Substitutions in an antibody Fv directed at Immunity protein 51

Target, Immunity protein 51: MAHPDDFSALEPVRFVAGITASSIIYSPGGPEYHGHSSVLDAHGIEGSGYDFTGALQAVLTDRSPESMSAVGFDPEAGMVSVYGNDTDALLVAAKELHTLIVDAAALDAALHRAAELGFED

Starting Fv, with heavy (HC) and light (LC) chains each numbered sequentially: VH: QVQLVQSGAEVKKPGSSVKVSCKASGGSLSRTLINWVRQAPGQGLEWMGGIILSKGTTNYAQKFQGRVTITADKSTSTAYMELSSLRSEDTAVYYCARSRINIGGYLYGMRVWGQGTTVTVSS VL: QSVLTQPPSASGTPGQRVTISCSGSSSNIGDYGINWYQQLPGTAPKLLIYDNDFRPSGVPDRFSGSKSGTSASLAISGLQSEDEADYYCAAFDESNLRWVFGGGIKLTVL

Here is the predicted structure of the unmutated complex.
């Protein structure tokens, strides 16, 4: 079972505990954003919370369908938010999201895949 | 994406009431807590109360209990703050500000603020 | 009703690092941690930090937050003249379901 400390290496992805469920969150637009600008431009998107959520859903559908089914998604333009009570599934999602944040080639592939699967914003 | 637009400045006499509106555009009603925060000239920020737009649930600061009424109109995504029995000490800028509430109950800080509404109470 | 304590003022020079403090108690700092707000003259407050150390999008990384026990700090590195502002800490008091602001601190950039 994942512990909150398991998320600490995944900055800027953050684990937060709620009353009835926990979440991982990410607010796009920090320093990592500059490394993605050419990928975002190529896809015609702004890199919103919706855009990253679609990419994450595509990766989870292909690589971790059990985790995909175990979590919920509640984004807004300025935030990715993935919620649930299965902390192992949240950790899988957090690791995949972290990869999308730090690896522009991974993000590019995931955005392409999201369009194929219908997760695009 | 979320924006908060407040009603215009007011000049009021002592003993009267003021009602300030705050229209939220963008964002989810069920994820929106509208807070009311005031600031008297040269003073700090003071939380007055708040309302969850989708449910109408309110909480008030002890200091304002009995004088403040916060309401919402879900159909227009607008919150209202009414302060009664006005005194000169109520002269302030009144802000509305949005806190997001996650599914699961995590409460965020106030990321989106209205432009402020100046209320002047003078005889 | 506020029990978040801040010094009334601080100062620094351009390029330096400054640290702004906030002291609270376990009764008024809950699971949502400390938030920090910047207020430039004549403007609405702006959220700089939430949950002790998280920066919303658009906040430069030279702003950082930390918390130890019931004491919190906002650090500003590479100080710039536009950082001259009032800074407020805040927390949500879960016992009373109310936000609490500190008294604010005026930062002067010399």

All structures and binding effects were computed, and confirming them would require experiments.

1. The first candidate changed N to Y at position 102 and I to Y at position 103, in HC CDR3. Its predicted engagement weakened against the starting design, which remained the template. HC Y102 traded a hydrogen bond to target S23 for contacts with target E76, M79 and S81, while HC Y103 still lay against target D74 and Y83. The pose shifted, suggesting that two rings were difficult to accommodate together.

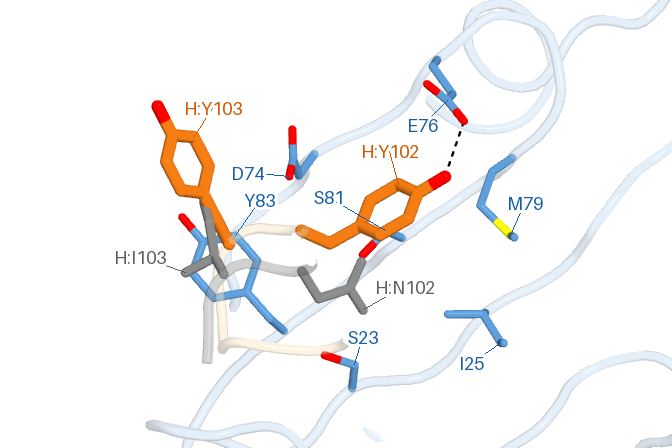
HC N to Y at position 102 and I to Y at position 103 near target S23, D74 and Y83, with old side chains gray, new ones orange and target residues blue. Dashes in these pictures mark polar contacts in a single prediction; the text counts only contacts that most of the models share.

2. This candidate changed only I to G at HC position 103. It was predicted to bind better and became the template. Glycine gave up side-chain packing against target D74 and Y83 but hydrogen-bonded to D74 through its backbone. The Fv shifted, HC R98 lost its salt bridge to target E76, and HC G104 gained backbone bonds to target T20 and A21. Removing the branched side chain may have let the loop settle closer.

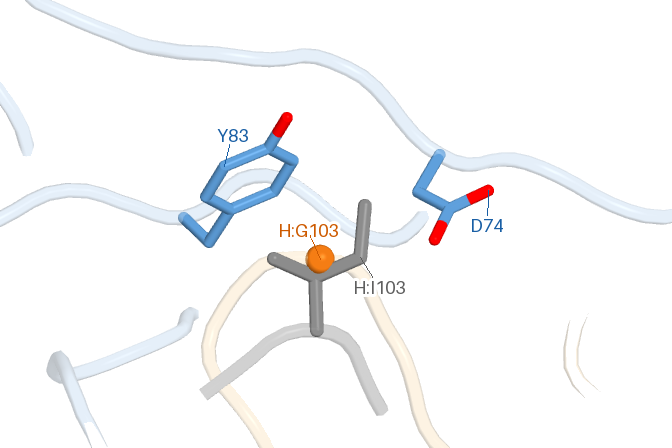
HC I to G at position 103, beside target D74 and Y83.

3. HC CDR3 received R to N at position 100 and G to R at position 103. The pair represented a large loss for predicted binding. HC R100 had formed salt bridges with target D74 and E76, whereas the shorter, neutral asparagine made no lasting contact. HC R103 rested against target D74 and Y83 without a salt bridge, so relocating the charge apparently did not replace its function.

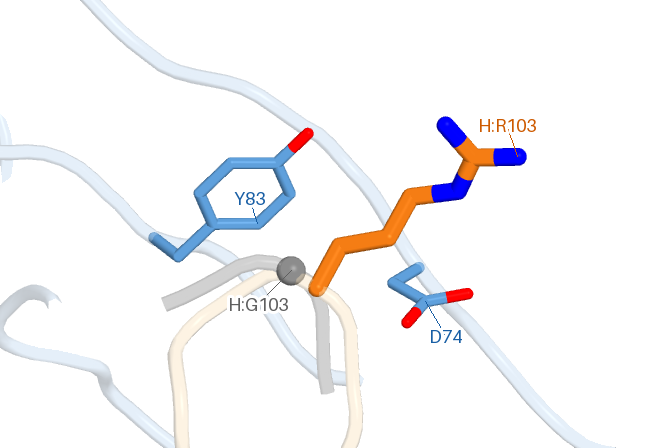
HC G to R at position 103, beside target D74 and Y83.

4. HC CDR3 received R to H at position 100, G to F at position 105 and Y to I at position 106. Modelled engagement fell sharply, and no reliable pose emerged. In the template, HC R100 paired with the target's acidic loop, HC G105 bonded to the backbone of target I19, and HC Y106 covered target V16 and I25. Disturbing any of these could have contributed.

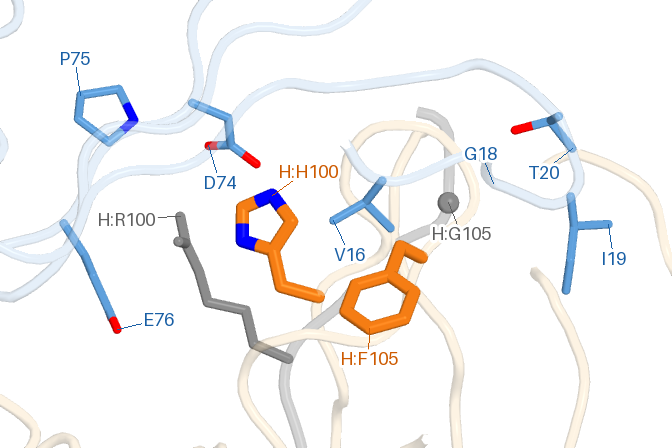
HC R to H at position 100 and G to F at position 105, near target I19, D74 and E76.

5. This candidate combined G to E at HC position 103 with F to E at position 54 in LC CDR2. It was predicted to bind far worse and could not be placed confidently. One carboxylate may have repelled target D74, while the other replaced a ring that had lain against target R14 and I25.

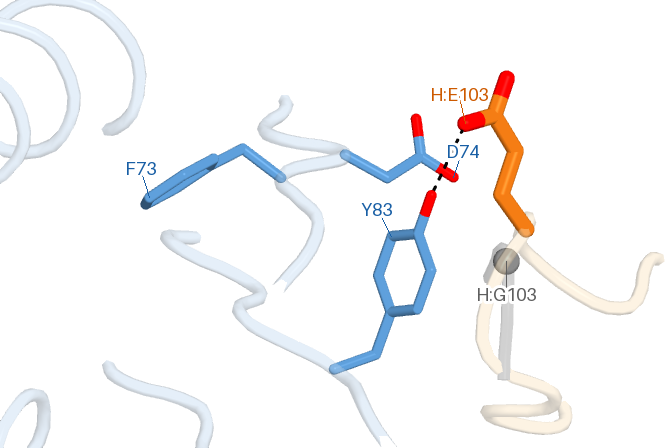
HC G to E at position 103, near target F73, D74 and Y83.

6. G to N at HC position 104 accompanied Y to R at LC framework position 50. The result was a major computed loss for binding, with an uncertain pose. HC G104 had bonded to the backbone of target I19, T20 and A21, where asparagine may have fitted poorly. LC Y50 had contacted target M79, a nonpolar partner probably less suited to arginine.

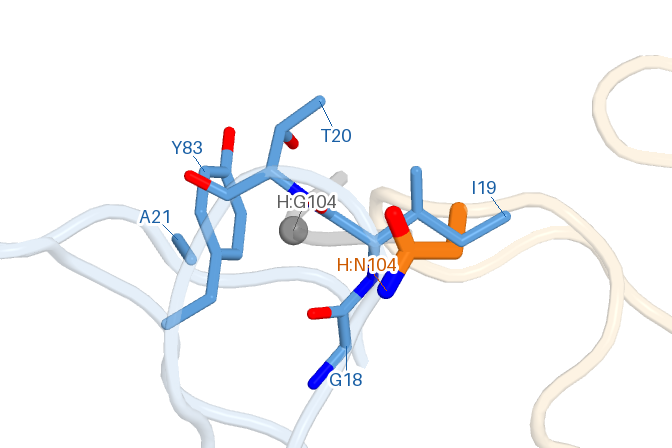
HC G to N at position 104, overlaid on the template pose near target I19, T20 and A21.

7. The LC received Y to N at position 32 in CDR1 and F to L at position 92 in CDR3. Predicted engagement stayed about level, and the template was kept. The rings' contacts with target A17 and I19 disappeared, while HC R100 gained packing against target D74 and HC Y108 bonded to target S81. The LC contacts thus seemed dispensable or readily offset.

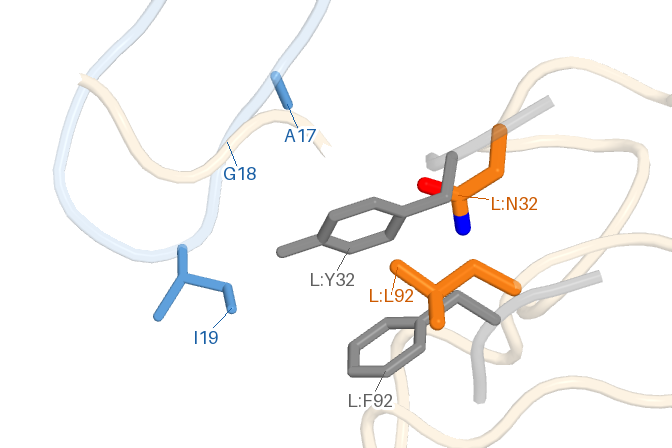
LC Y to N at position 32 and F to L at position 92, near target A17, G18 and I19.

8. The sole substitution was Y to E at HC position 106. This candidate was predicted to bind much worse and had no dependable pose. Tyrosine had covered target V16 and I25, two hydrophobic strand residues. Glutamate probably sacrificed that packing and introduced a charge that was costly to bury.

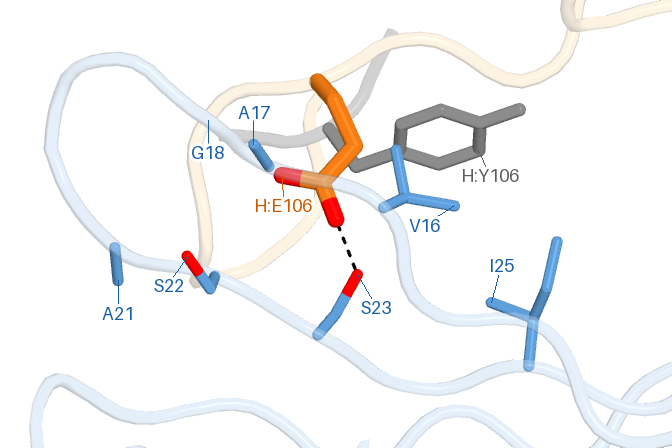
HC Y to E at position 106, near target V16, S23 and I25.

9. R to Y at position 31 in HC CDR1 was combined with Y to L at HC position 106 and Y to N at LC position 32. Together they were a severe setback for modelled binding and left the pose unresolved. They removed the HC arginine paired with target D74 and the rings contacting target V16, I25 and A17. Candidate 7 had tolerated the LC substitution, making the HC changes likelier causes.

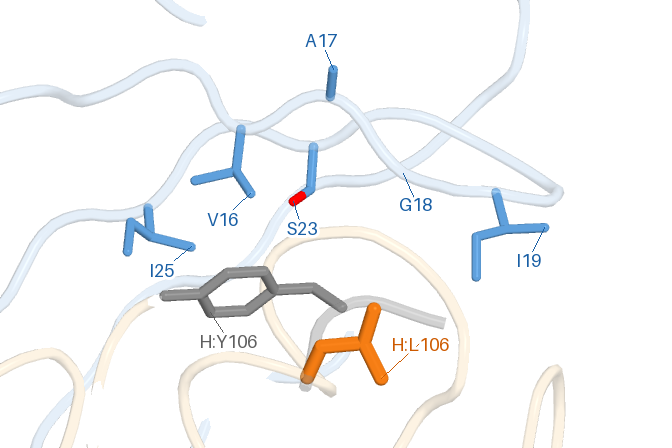
HC Y to L at position 106, near target V16 and I25.

10. HC CDR3 received N to S at position 102, G to K at position 104 and Y to W at position 106. Computed engagement dropped steeply, without a trustworthy pose. Serine may have been too short to preserve the hydrogen bonds from HC N102 to target S23 and S81, and lysine and tryptophan may have crowded the target between V16 and A21.

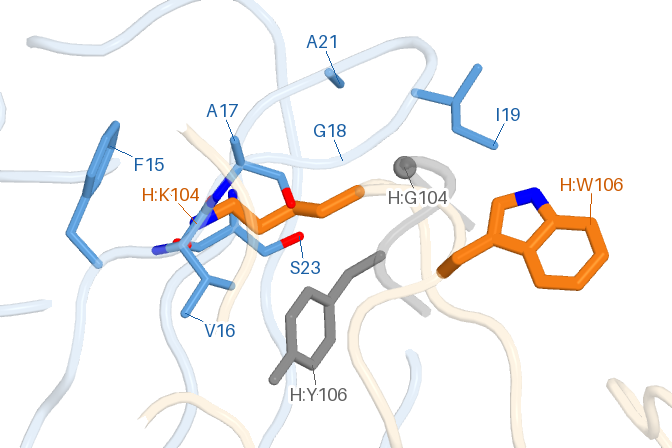
HC Y to W at position 106 and G to K at position 104, overlaid on the template pose near target V16, I19 and A21.

11. HC CDR3 received G to A at position 104 and Y to F at position 108. This candidate was predicted to bind better and became the template. HC A104 kept the backbone bonds to target I19, T20 and A21 and added packing against target A21 and S22. HC F108 retained target M79 and reached target I25, which HC Y106 relinquished. Adding a methyl and removing a hydroxyl plausibly improved the nonpolar fit, although neither was tested alone.

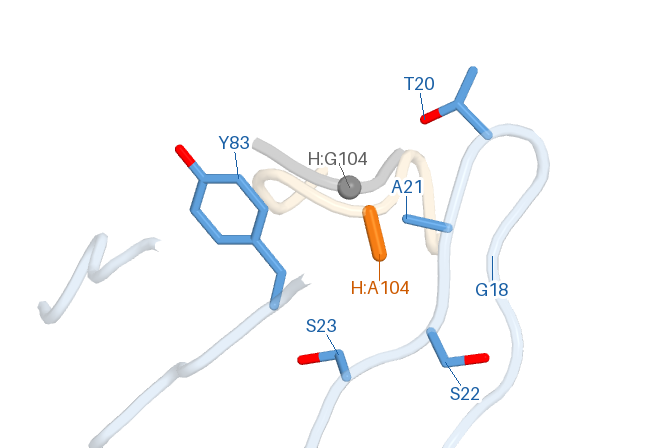
HC G to A at position 104, near target T20, A21 and S22.

12. G to D at position 105 and R to N at position 111 in HC CDR3 accompanied E to Q at position 94 in LC CDR3. The set was a gain for predicted binding, and all three entered the template. HC D105 kept the backbone bond to target I19, packed against target I19 and T20, and hydrogen-bonded to T20. HC Y106 gained contact with target G18, while HC R31 lost its salt bridge to target D74. The other two substituted positions made no persistent target contact before or after, so aspartate offered the most visible explanation, though its effect was not isolated.

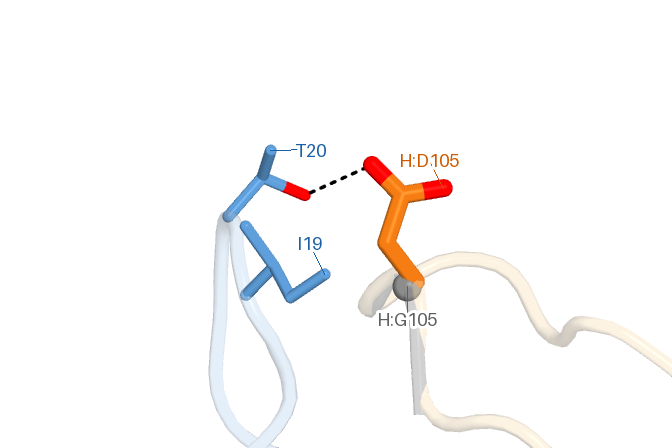
HC G to D at position 105, beside target I19 and T20.

13. F to R at HC position 108 was combined with D to L at position 53 and F to S at position 54 in LC CDR2. The candidate was predicted to bind far worse. LC L53 lost the salt bridge to target R14, and LC S54 exchanged packing across target R14, I25, Y26 and S27 for a bond to the backbone of target G78. In a shifted pose, HC R108 left target I25 and paired with target D74 and E76, while HC R98 lost the bridge to E76 that it made in this template. The new ion pairs apparently could not offset these losses.

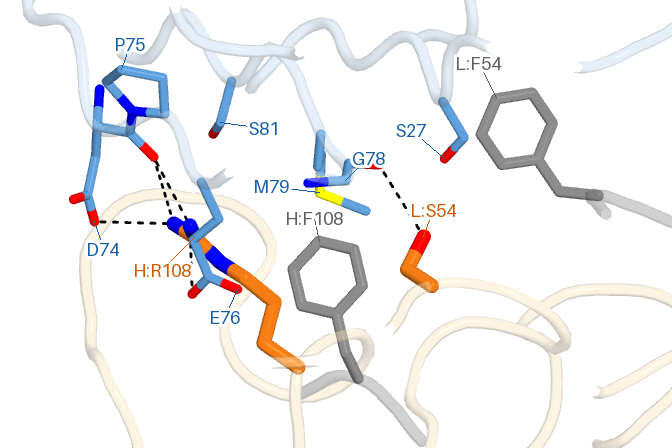
F to R at HC position 108 and F to S at LC position 54, near target D74, E76, G78 and M79.

14. F to I at HC position 108 accompanied F to D at position 54 and R to I at position 55 in LC CDR2. Expected engagement declined greatly, and no credible pose was found. LC R55 had only grazed target S27 and P31, so removing both rings from target I25 seemed the likelier cause.

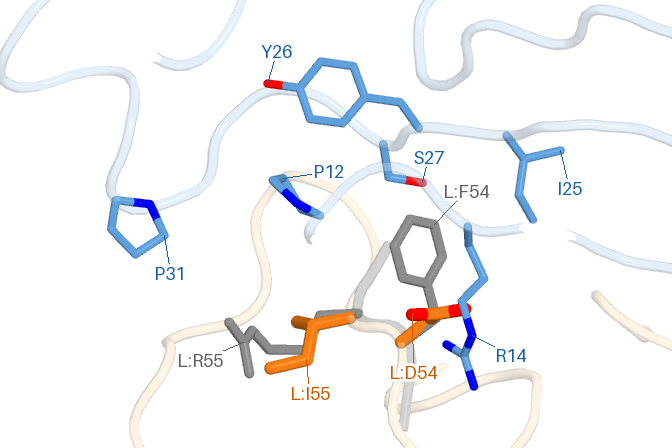
LC F to D at position 54 and R to I at position 55, overlaid on the template pose near target R14, I25, S27 and P31.

Candidate 12 was best overall, with predicted binding far better than the starting design's and a confidently modelled interface. It carried HC G103, A104, D105, F108 and N111, together with LC Q94.

Final sequence: VH: QVQLVQSGAEVKKPGSSVKVSCKASGGSLSRTLINWVRQAPGQGLEWMGGIILSKGTTNYAQKFQGRVTITADKSTSTAYMELSSLRSEDTAVYYCARSRINGADYLFGMNVWGQGTTVTVSS VL: QSVLTQPPSASGTPGQRVTISCSGSSSNIGDYGINWYQQLPGTAPKLLIYDNDFRPSGVPDRFSGSKSGTSASLAISGLQSEDEADYYCAAFDQSNLRWVFGGGIKLTVL

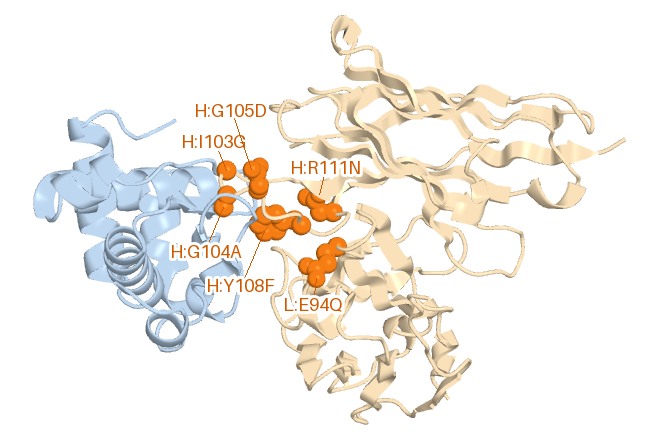
The final complex, with the target pale blue, the Fv pale orange and side chains differing from the start as orange spheres.

The predictions favored an interface carried by HC CDR3 and LC CDR2. HC R98 and R100 supplied positive charge to target D74 and E76, and HC N102 supplied hydrogen bonds to target S23 and S81. Small residues were preferred at HC positions 103 and 104, with A104 and D105 bonding along the target loop from I19 to A21. Aromatic HC Y106, HC F108 and LC F54 covered target V16, M79 and I25, while acidic LC D51 and D53 paired with target R14. Although most substitutions were tested in combination, the predictions argued against bulk at HC positions 102 to 104, charged or aliphatic replacements for those three rings, and removal of the salt bridges made by HC R100 and LC D53.